Researcher: The target is the flagellar export protein FliJ from Aminiphilus.

Target sequence: MMQKIRRFRRILSTKIQEEQIVQVELSERLTAEQNVLAQLDGLKLERQRALDEFVTQVGRVFSPRDLWHQRQHIECIDTDMECKERELATLRRAIEETKVRLLERHREVRMLENYVEKLQAADTAVRLSTAQNELDDLTCMRFNTTREEFPCDPVSRT

Starting minibinder: SPPVYVLTARERRRLSREFDELQRRLAPRWEPGSKNPPTPRELRRLYMLNYILVTAPPAARAAAAR

Predicted complex (target, then binder):
Amino acid sequence: MMQKIRRFRRILSTKIQEEQIVQVELSERLTAEQNVLAQLDGLKLERQRALDEFVTQVGRVFSPRDLWHQRQHIECIDTDMECKERELATLRRAIEETKVRLLERHREVRMLENYVEKLQAADTAVRLSTAQNELDDLTCMRFNTTREEFPCDPVSRT
Amino acid sequence: SPPVYVLTARERRRLSREFDELQRRLAPRWEPGSKNPPTPRELRRLYMLNYILVTAPPAARAAAAR
Repeated sequence: MMQKIRRFRRILSTKIQEEQIVQVELSERLTAEQNVLAQLDGLKLERQRALDEFVTQVGRVFSPRDLWHQRQHIECIDTDMECKERELATLRRAIEETKVRLLERHREVRMLENYVEKLQAADTAVRLSTAQNELDDLTCMRFNTTREEFPCDPVSRT
Repeated sequence: SPPVYVLTARERRRLSREFDELQRRLAPRWEPGSKNPPTPRELRRLYMLNYILVTAPPAARAAAAR
């Protein structure tokens, strides 16, 4: 019984470590998602500043070359935003896959935890029954009283 | 809030070509002392094309916005 409990405790410890690895992976991917969202917000602000230079800047006359450069700048920003949006979509798919894996690891840990708890409860019940039988025997042995009237319990089931 | 222009991909390509052609013609004429400087009408058209092209949403987003 104790060998079995020790074996499954080692297996449980390994599964807990596997769950923790996936948890760290999910945390890293969630942080990466926030970084991409921050980069997208920065690109949106850069785009607005470029538009403001064109639309709202008082007294400036833009040359044909300046307008061409401004347009190229905004198009580059839009291209960068599209790239980051694709990166975000890929990352969100990976996050969902990692969440599914984490749920699977959690269920494995819970199942093993419950099994180890059952093994421990069964072992505890056997130890209590054995201790009670020893007390009963000690009481009977003081007076040489026979135990044939009380059949042995099936306490070896653990 | 300024008007939002909505362009098809074909319209965007057409306006983009028109902008590029006009910009190429006007840029060398911009220099101080040019014998043929850009006219006010030509500059207004270049400004308008730029405004439309930079403010209109990309075609994919324009379809979603409807």

Modeller: Every structure and binding outcome here is a prediction, and nothing has been measured.

Researcher: The first mutant carries A27D and V54L. How does it compare with the starting binder?

Modeller: Predicted affinity increases, and it becomes the current lead. In the binder's first helix, Ala27 only grazes the target's Pro64, whereas Asp27 lies against the target's Arg65 and forms a salt bridge with it. In the second helix, Leu54 keeps valine's contacts with target Arg47, Leu51, Arg71 and Ile74, and also reaches Phe54. The binder's Thr55 now meets target Leu51. Charge pairing and fuller packing may both help, but their effects cannot be separated.

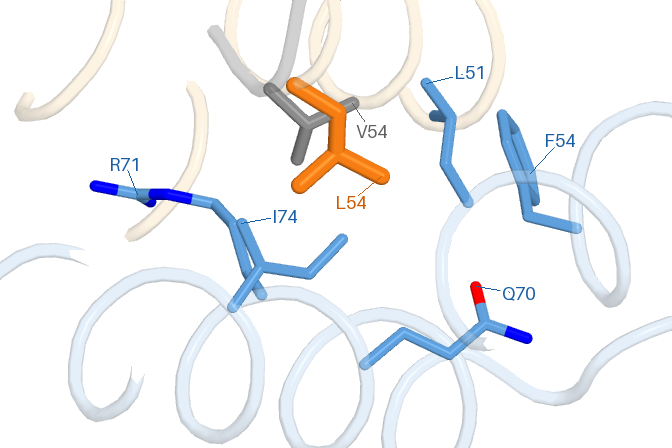
V54L beside target Leu51, Phe54, Arg71 and Ile74, with the old side chain gray, the new one orange and target residues blue. Throughout, dashed lines are the polar contacts of just the one model drawn; the description keeps to bonds found in a majority of the models.

Researcher: What happens on adding F19W and Y47W?

Modeller: Computed binding goes up, and both are carried forward. Trp19, in the first helix, touches target Leu67, Trp68 and Arg71, as phenylalanine does. Trp47, in the second, gives up tyrosine's hydrogen bond to the backbone of target Phe62, but stays against Phe54, Phe62 and Leu67 and adds Val58. Nearby packing shifts, with gains at binder Trp30 and Leu43 and losses at Asn50, Leu53 and Leu54. The larger rings may cover this mostly nonpolar surface better, though neither can be credited alone.

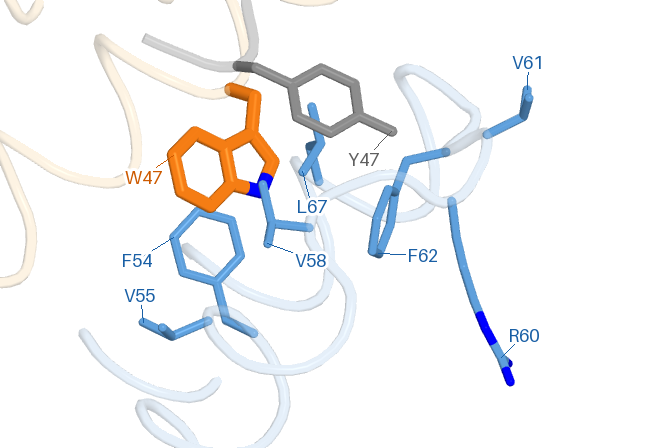
Y47W among target Phe54, Val55, Val58, Phe62 and Leu67.

Researcher: And Q23L, in the first helix?

Modeller: It is predicted to be neutral, so the current lead stands. Binder Gln23 hydrogen bonds to the backbone of target Pro64 and rests on Trp68. Leucine loses that bond but lies against both residues, perhaps an even trade.

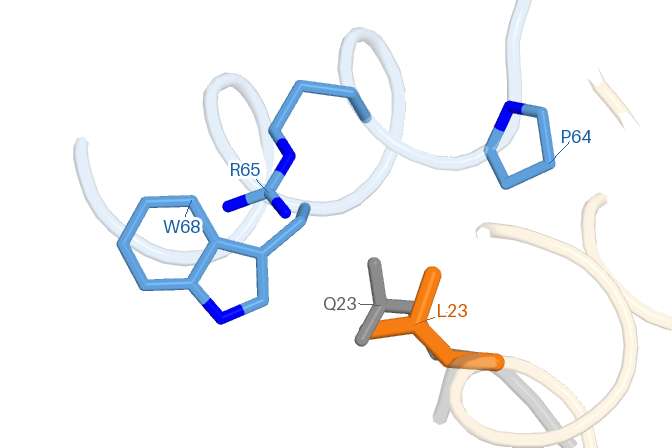
Q23L near target Pro64, Arg65 and Trp68.

Researcher: What does L53I do in the second helix?

Modeller: Predicted affinity hardly moves, and leucine stays. Isoleucine sits against the target's Arg71, which leucine only brushes, but the closer contact brings no evident benefit.

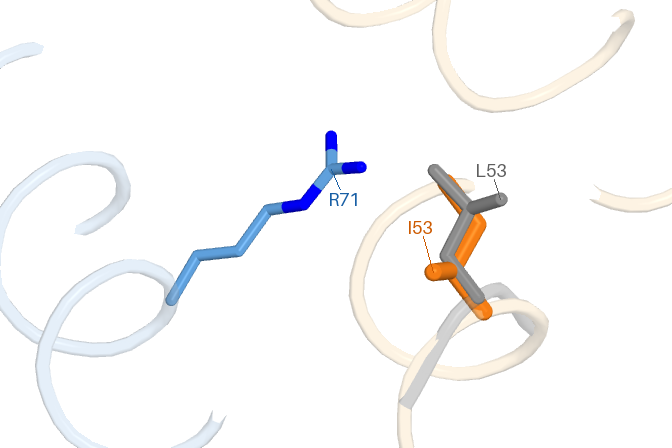
L53I next to target Arg71.

Researcher: How about N50L, a turn away on that helix?

Modeller: This mutant is more likely to bind, by the model, and becomes the current lead. Binder Asn50 touches only target Phe54, while Leu50 also reaches Leu67 and Arg71. Around it, binder Trp47 gains a hydrogen bond to the backbone of target Phe54, and binder Leu54 shifts from target Arg71 to Leu51 and Phe54. Leucine probably suits this spot because it fills a nonpolar space without the cost of burying a polar amide.

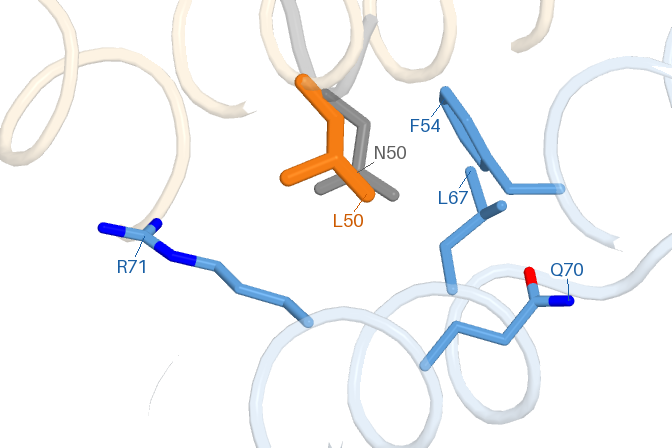
N50L with target Phe54, Leu67, Gln70 and Arg71.

Researcher: What comes of pairing D20N with Q23F in the first helix?

Modeller: Computed binding is about the same, and neither is kept. The salt bridge from binder Asp20 to target Arg71 becomes a hydrogen bond. Phe23 retains glutamine's packing against target Pro64 and Trp68 without its backbone hydrogen bond, and binder Leu26 loses touch with Pro64. Either those interactions matter little or the changes offset each other.

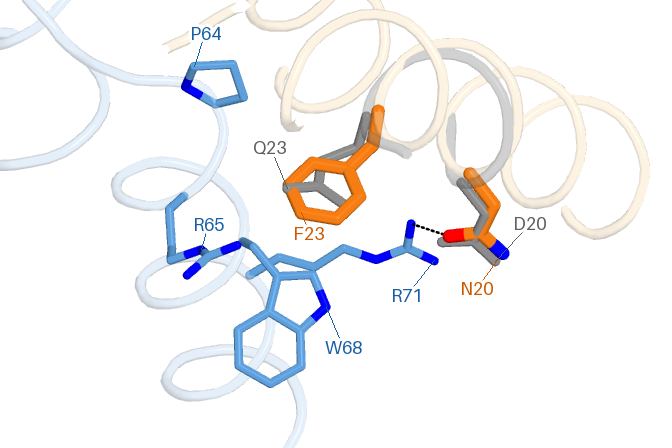
D20N and Q23F beside target Pro64, Arg65, Trp68 and Arg71.

Researcher: What about S16D, earlier in the same helix?

Modeller: The calculation has no preference, so serine remains. Its hydrogen bond to target Arg71 becomes a salt bridge with aspartate. That arginine already pairs with binder Asp20, and the cost of stripping water from a new charge may cancel the attraction.

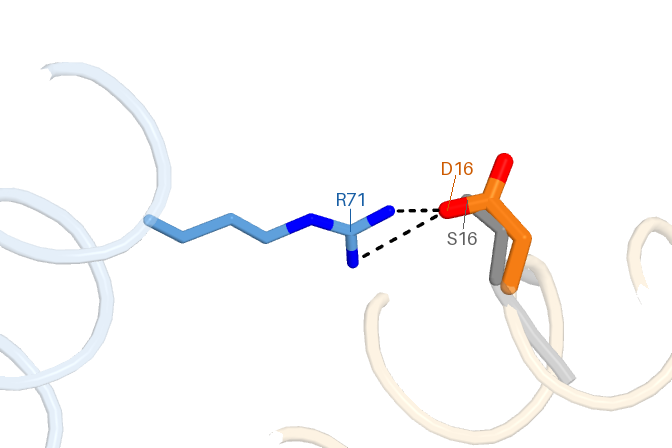
S16D facing target Arg71.

Researcher: How do L50N and Y51S fare together?

Modeller: Predicted affinity decreases sharply, and the current lead is retained. In the second helix, Asn50 still touches target Phe54 and Leu67, even hydrogen bonding to the Leu67 backbone, but loses Arg71. Ser51 keeps target Phe54 and loses Val55. Binder Trp30 and Leu43 also come away from target Phe62, and binder Trp47 loses its hydrogen bond. Small polar side chains seem a poor match for this hydrophobic patch. Undoing N50L probably accounts for part of the drop, while serine's share is uncertain.

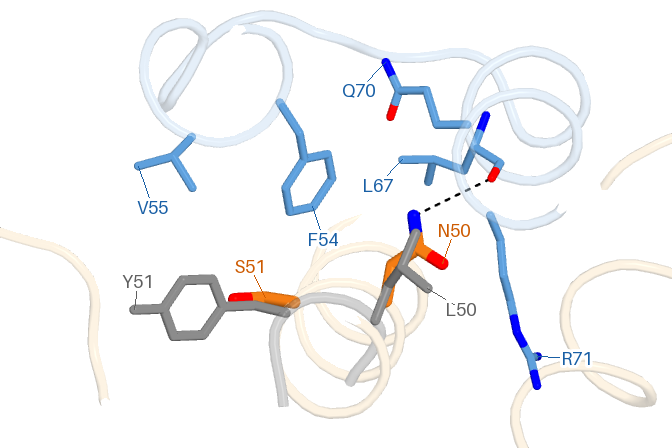
L50N and Y51S with target Phe54, Val55, Leu67 and Arg71.

Researcher: And W47I on its own?

Modeller: It is predicted to be deleterious, so tryptophan stays. Isoleucine still meets target Phe54 and Leu67, but misses Val55, Val58 and Phe62, and its side chain cannot hydrogen bond to the Phe54 backbone. Binder Leu43 and Leu54 lose packing too. Hydrophobicity alone appears insufficient here, where a broad ring can span the target's helix and the adjoining loop.

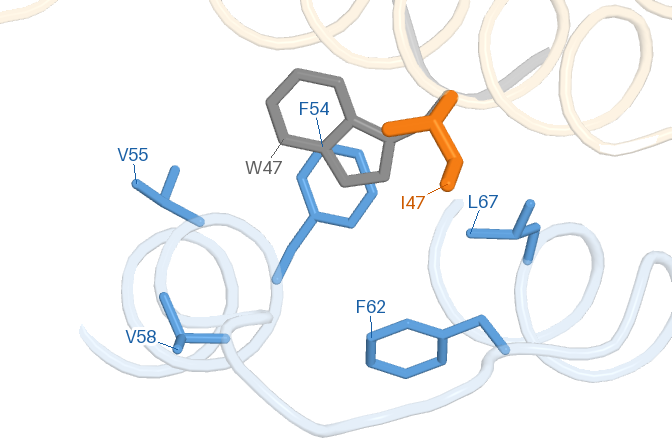
W47I among target Phe54, Val55, Val58, Phe62 and Leu67.

Researcher: What is the result for D27A with L50W?

Modeller: The pair is disfavored by the calculation and is dropped. Ala27 gives up the salt bridge to target Arg65. Trp50 adds target Leu51 and Gln70 and a hydrogen bond to the Leu67 backbone, but loses Arg71. Meanwhile binder Trp30 and Leu43 part from target Phe62, and binder Trp47 loses its hydrogen bond. The missing charge pair, a bulky ring unsettling its neighbours, or both could be responsible.

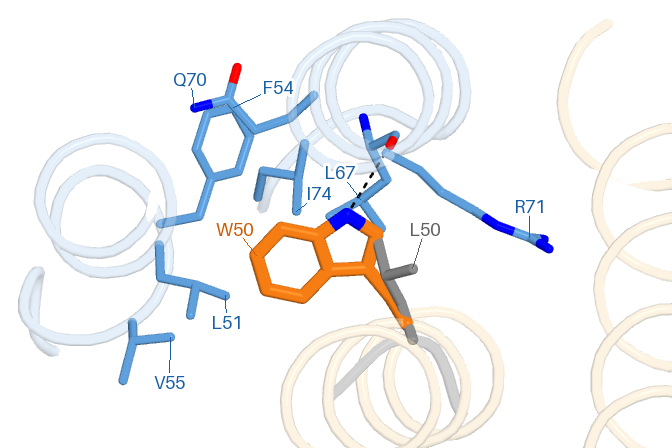
L50W surrounded by target Leu51, Phe54, Leu67, Gln70 and Arg71.

Researcher: Suppose Q23F comes with R66A.

Modeller: Predicted affinity is essentially unchanged, and so is the current lead. Phe23 again lies on target Pro64 and Trp68 without glutamine's hydrogen bond, suggesting that bond is dispensable. Position 66, at the binder's C-terminus, makes no lasting contact with the target as either residue.

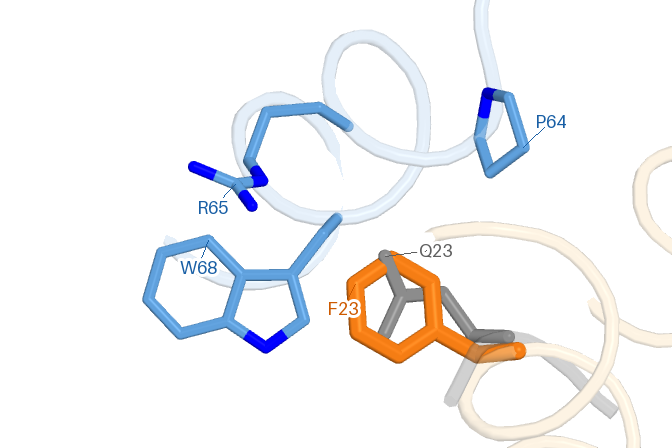
Q23F next to target Pro64, Arg65 and Trp68.

Researcher: What if S16D and D20N are combined?

Modeller: Together they are predicted to be neutral and are not adopted. Binder Asp16 takes over the salt bridge to target Arg71, while Asn20 scarcely reaches it. The negative charge in effect moves one helical turn and keeps the same partner.

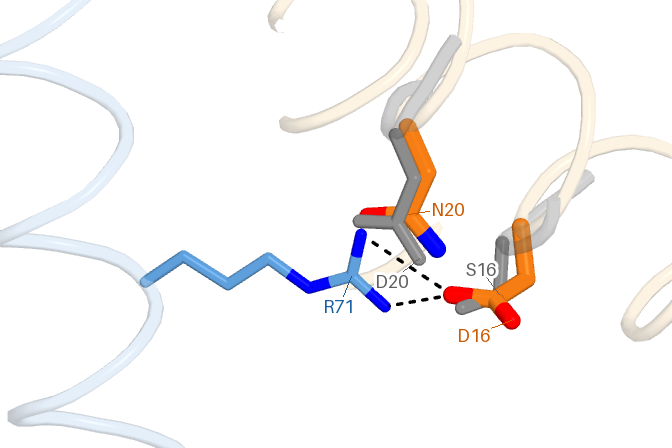
S16D and D20N around target Arg71.

Researcher: How does the mutant with D20P and L50M do?

Modeller: It is far less likely to bind, by the model, and is set aside. No reliable bound arrangement emerges, so contacts cannot explain the result. Proline lacks the backbone amide hydrogen that a helix uses and may kink the binder's first helix, but a contribution from methionine in the second cannot be excluded.

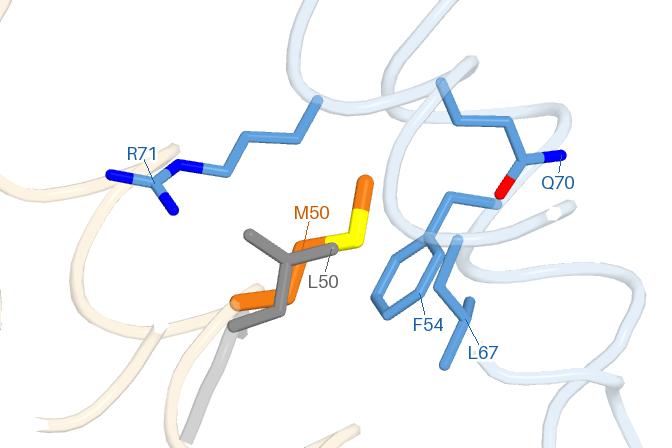
L50M with target Phe54, Leu67, Gln70 and Arg71.

Researcher: What does R66A do alone?

Modeller: Computed binding holds level, and arginine remains. Neither side chain settles against the target, so the charge at this end of the binder seems unimportant.

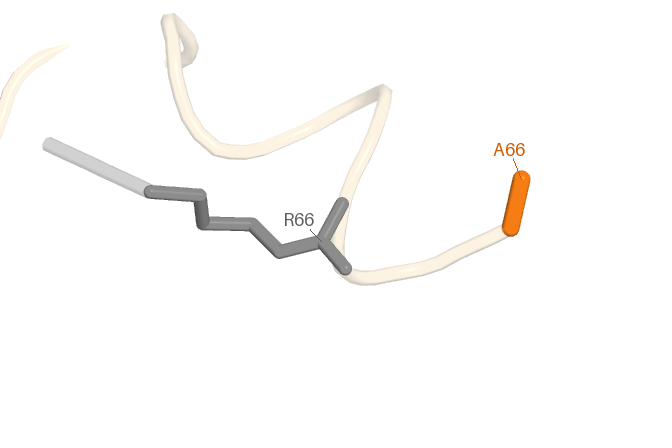
R66A, with the old binder laid onto the new pose and no target residue close enough to draw.

Researcher: And K35P?

Modeller: This substitution is predicted to be neutral and is not carried forward. Position 35 lies in the loop between the binder's first two helices, where neither residue engages the target consistently. A loop often accommodates proline more easily than a helix does.

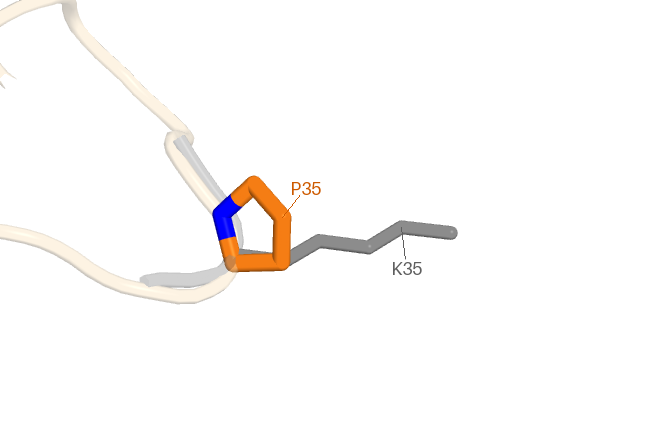
K35P, with no target residue close enough to draw.

Researcher: Back in the first helix, what about D20G with L26Y?

Modeller: The mutant is about as likely to bind as the current lead, by the model, and does not replace it. Gly20 loses the salt bridge to target Arg71, while Tyr26 rests on target Pro64 just as leucine does. Unless tyrosine hides a loss, that bridge contributes little, which would also make it an unlikely cause of the drop with D20P and L50M.

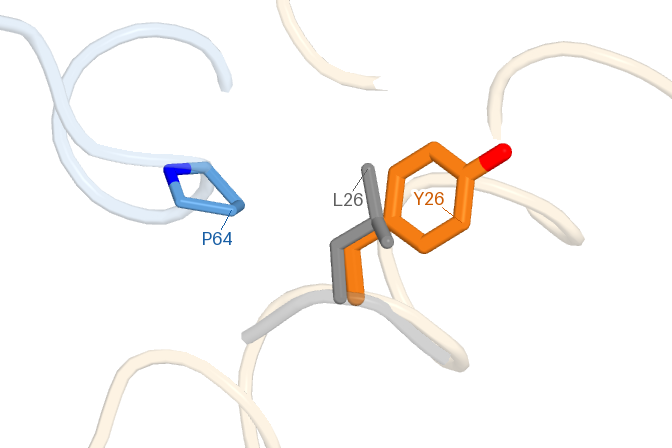
L26Y beside target Pro64.

Researcher: What follows from W30F and L43Q?

Modeller: Predicted affinity stays much the same, and neither is taken up. In the binder's loop, Phe30 covers the same stretch as tryptophan, target Val61 through Pro64. In the second helix, Gln43 loses target Pro64 but stays on Phe62 and hydrogen bonds to its backbone. Binder Trp47 loses contact with target Leu67. A smaller ring seems adequate at position 30, and the new bond may make up for lost packing.

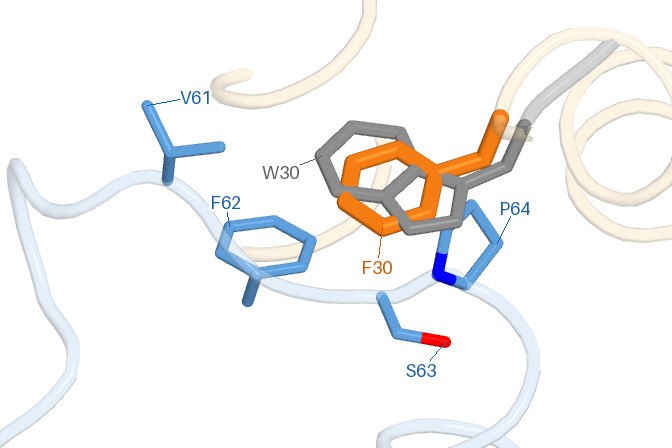
W30F along target Val61, Phe62, Ser63 and Pro64.

Researcher: And R61E together with R66A?

Modeller: They are neither favored nor disfavored by the calculation, so the current lead stands. Position 61, in the binder's third helix, has no persistent target contact before or after, and nor does position 66. That is probably why changing their charges does so little.

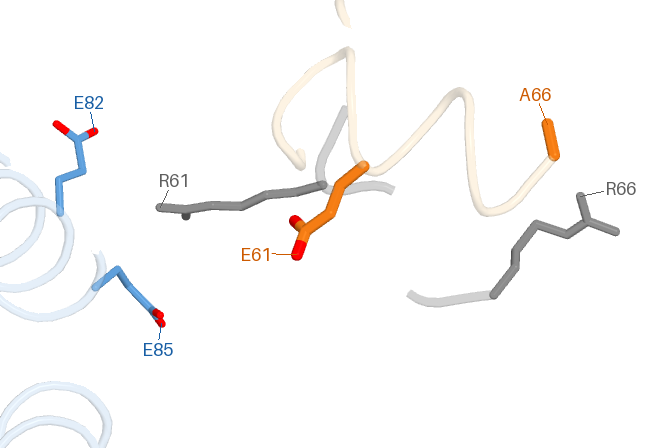
R61E and R66A, with target Glu82 and Glu85.

Researcher: Which design comes out best overall?

Modeller: The one carrying F19W, A27D, Y47W, N50L and V54L. Its predicted affinity is far above that of the starting binder, and its interface is modelled with confidence.

Final sequence: SPPVYVLTARERRRLSREWDELQRRLDPRWEPGSKNPPTPRELRRLWMLLYILLTAPPAARAAAAR

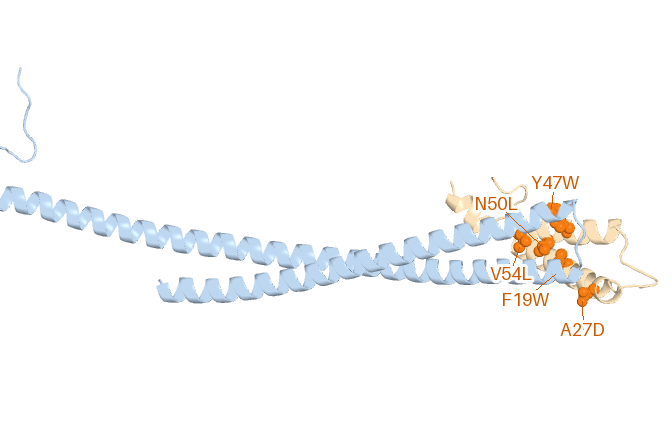
The whole final complex, with the target pale blue, the binder pale orange and side chains that differ from the start as orange spheres.

Researcher: So what does this target want from a binder?

Modeller: The predictions chiefly favor well-fitted nonpolar cover for the target's Leu51, Phe54, Val55, Val58, Phe62 and Leu67, supplied by the binder's second helix. The clearest evidence is for a broad tryptophan ring at position 47 and a leucine at 50. Binder Tyr51 and Leu54 extend that cover, Trp19 lies against target Leu67, Trp68 and Arg71, and an acidic side chain at 27 pairs with target Arg65, though support for these comes only from paired substitutions. At binder position 30, either tryptophan or phenylalanine covers the target's loop.

The calculation is largely indifferent to the alternatives at binder positions 16, 23, 26, 43 and 53, to asparagine or glycine at 20, and to the changes away from the interface. It favors avoiding a smaller aliphatic residue at 47 and small polar residues at 50 and 51. Tryptophan at 50 with loss of the charge at 27 is also disfavored, despite the ring's extra contacts, as is proline within the first helix alongside methionine at 50.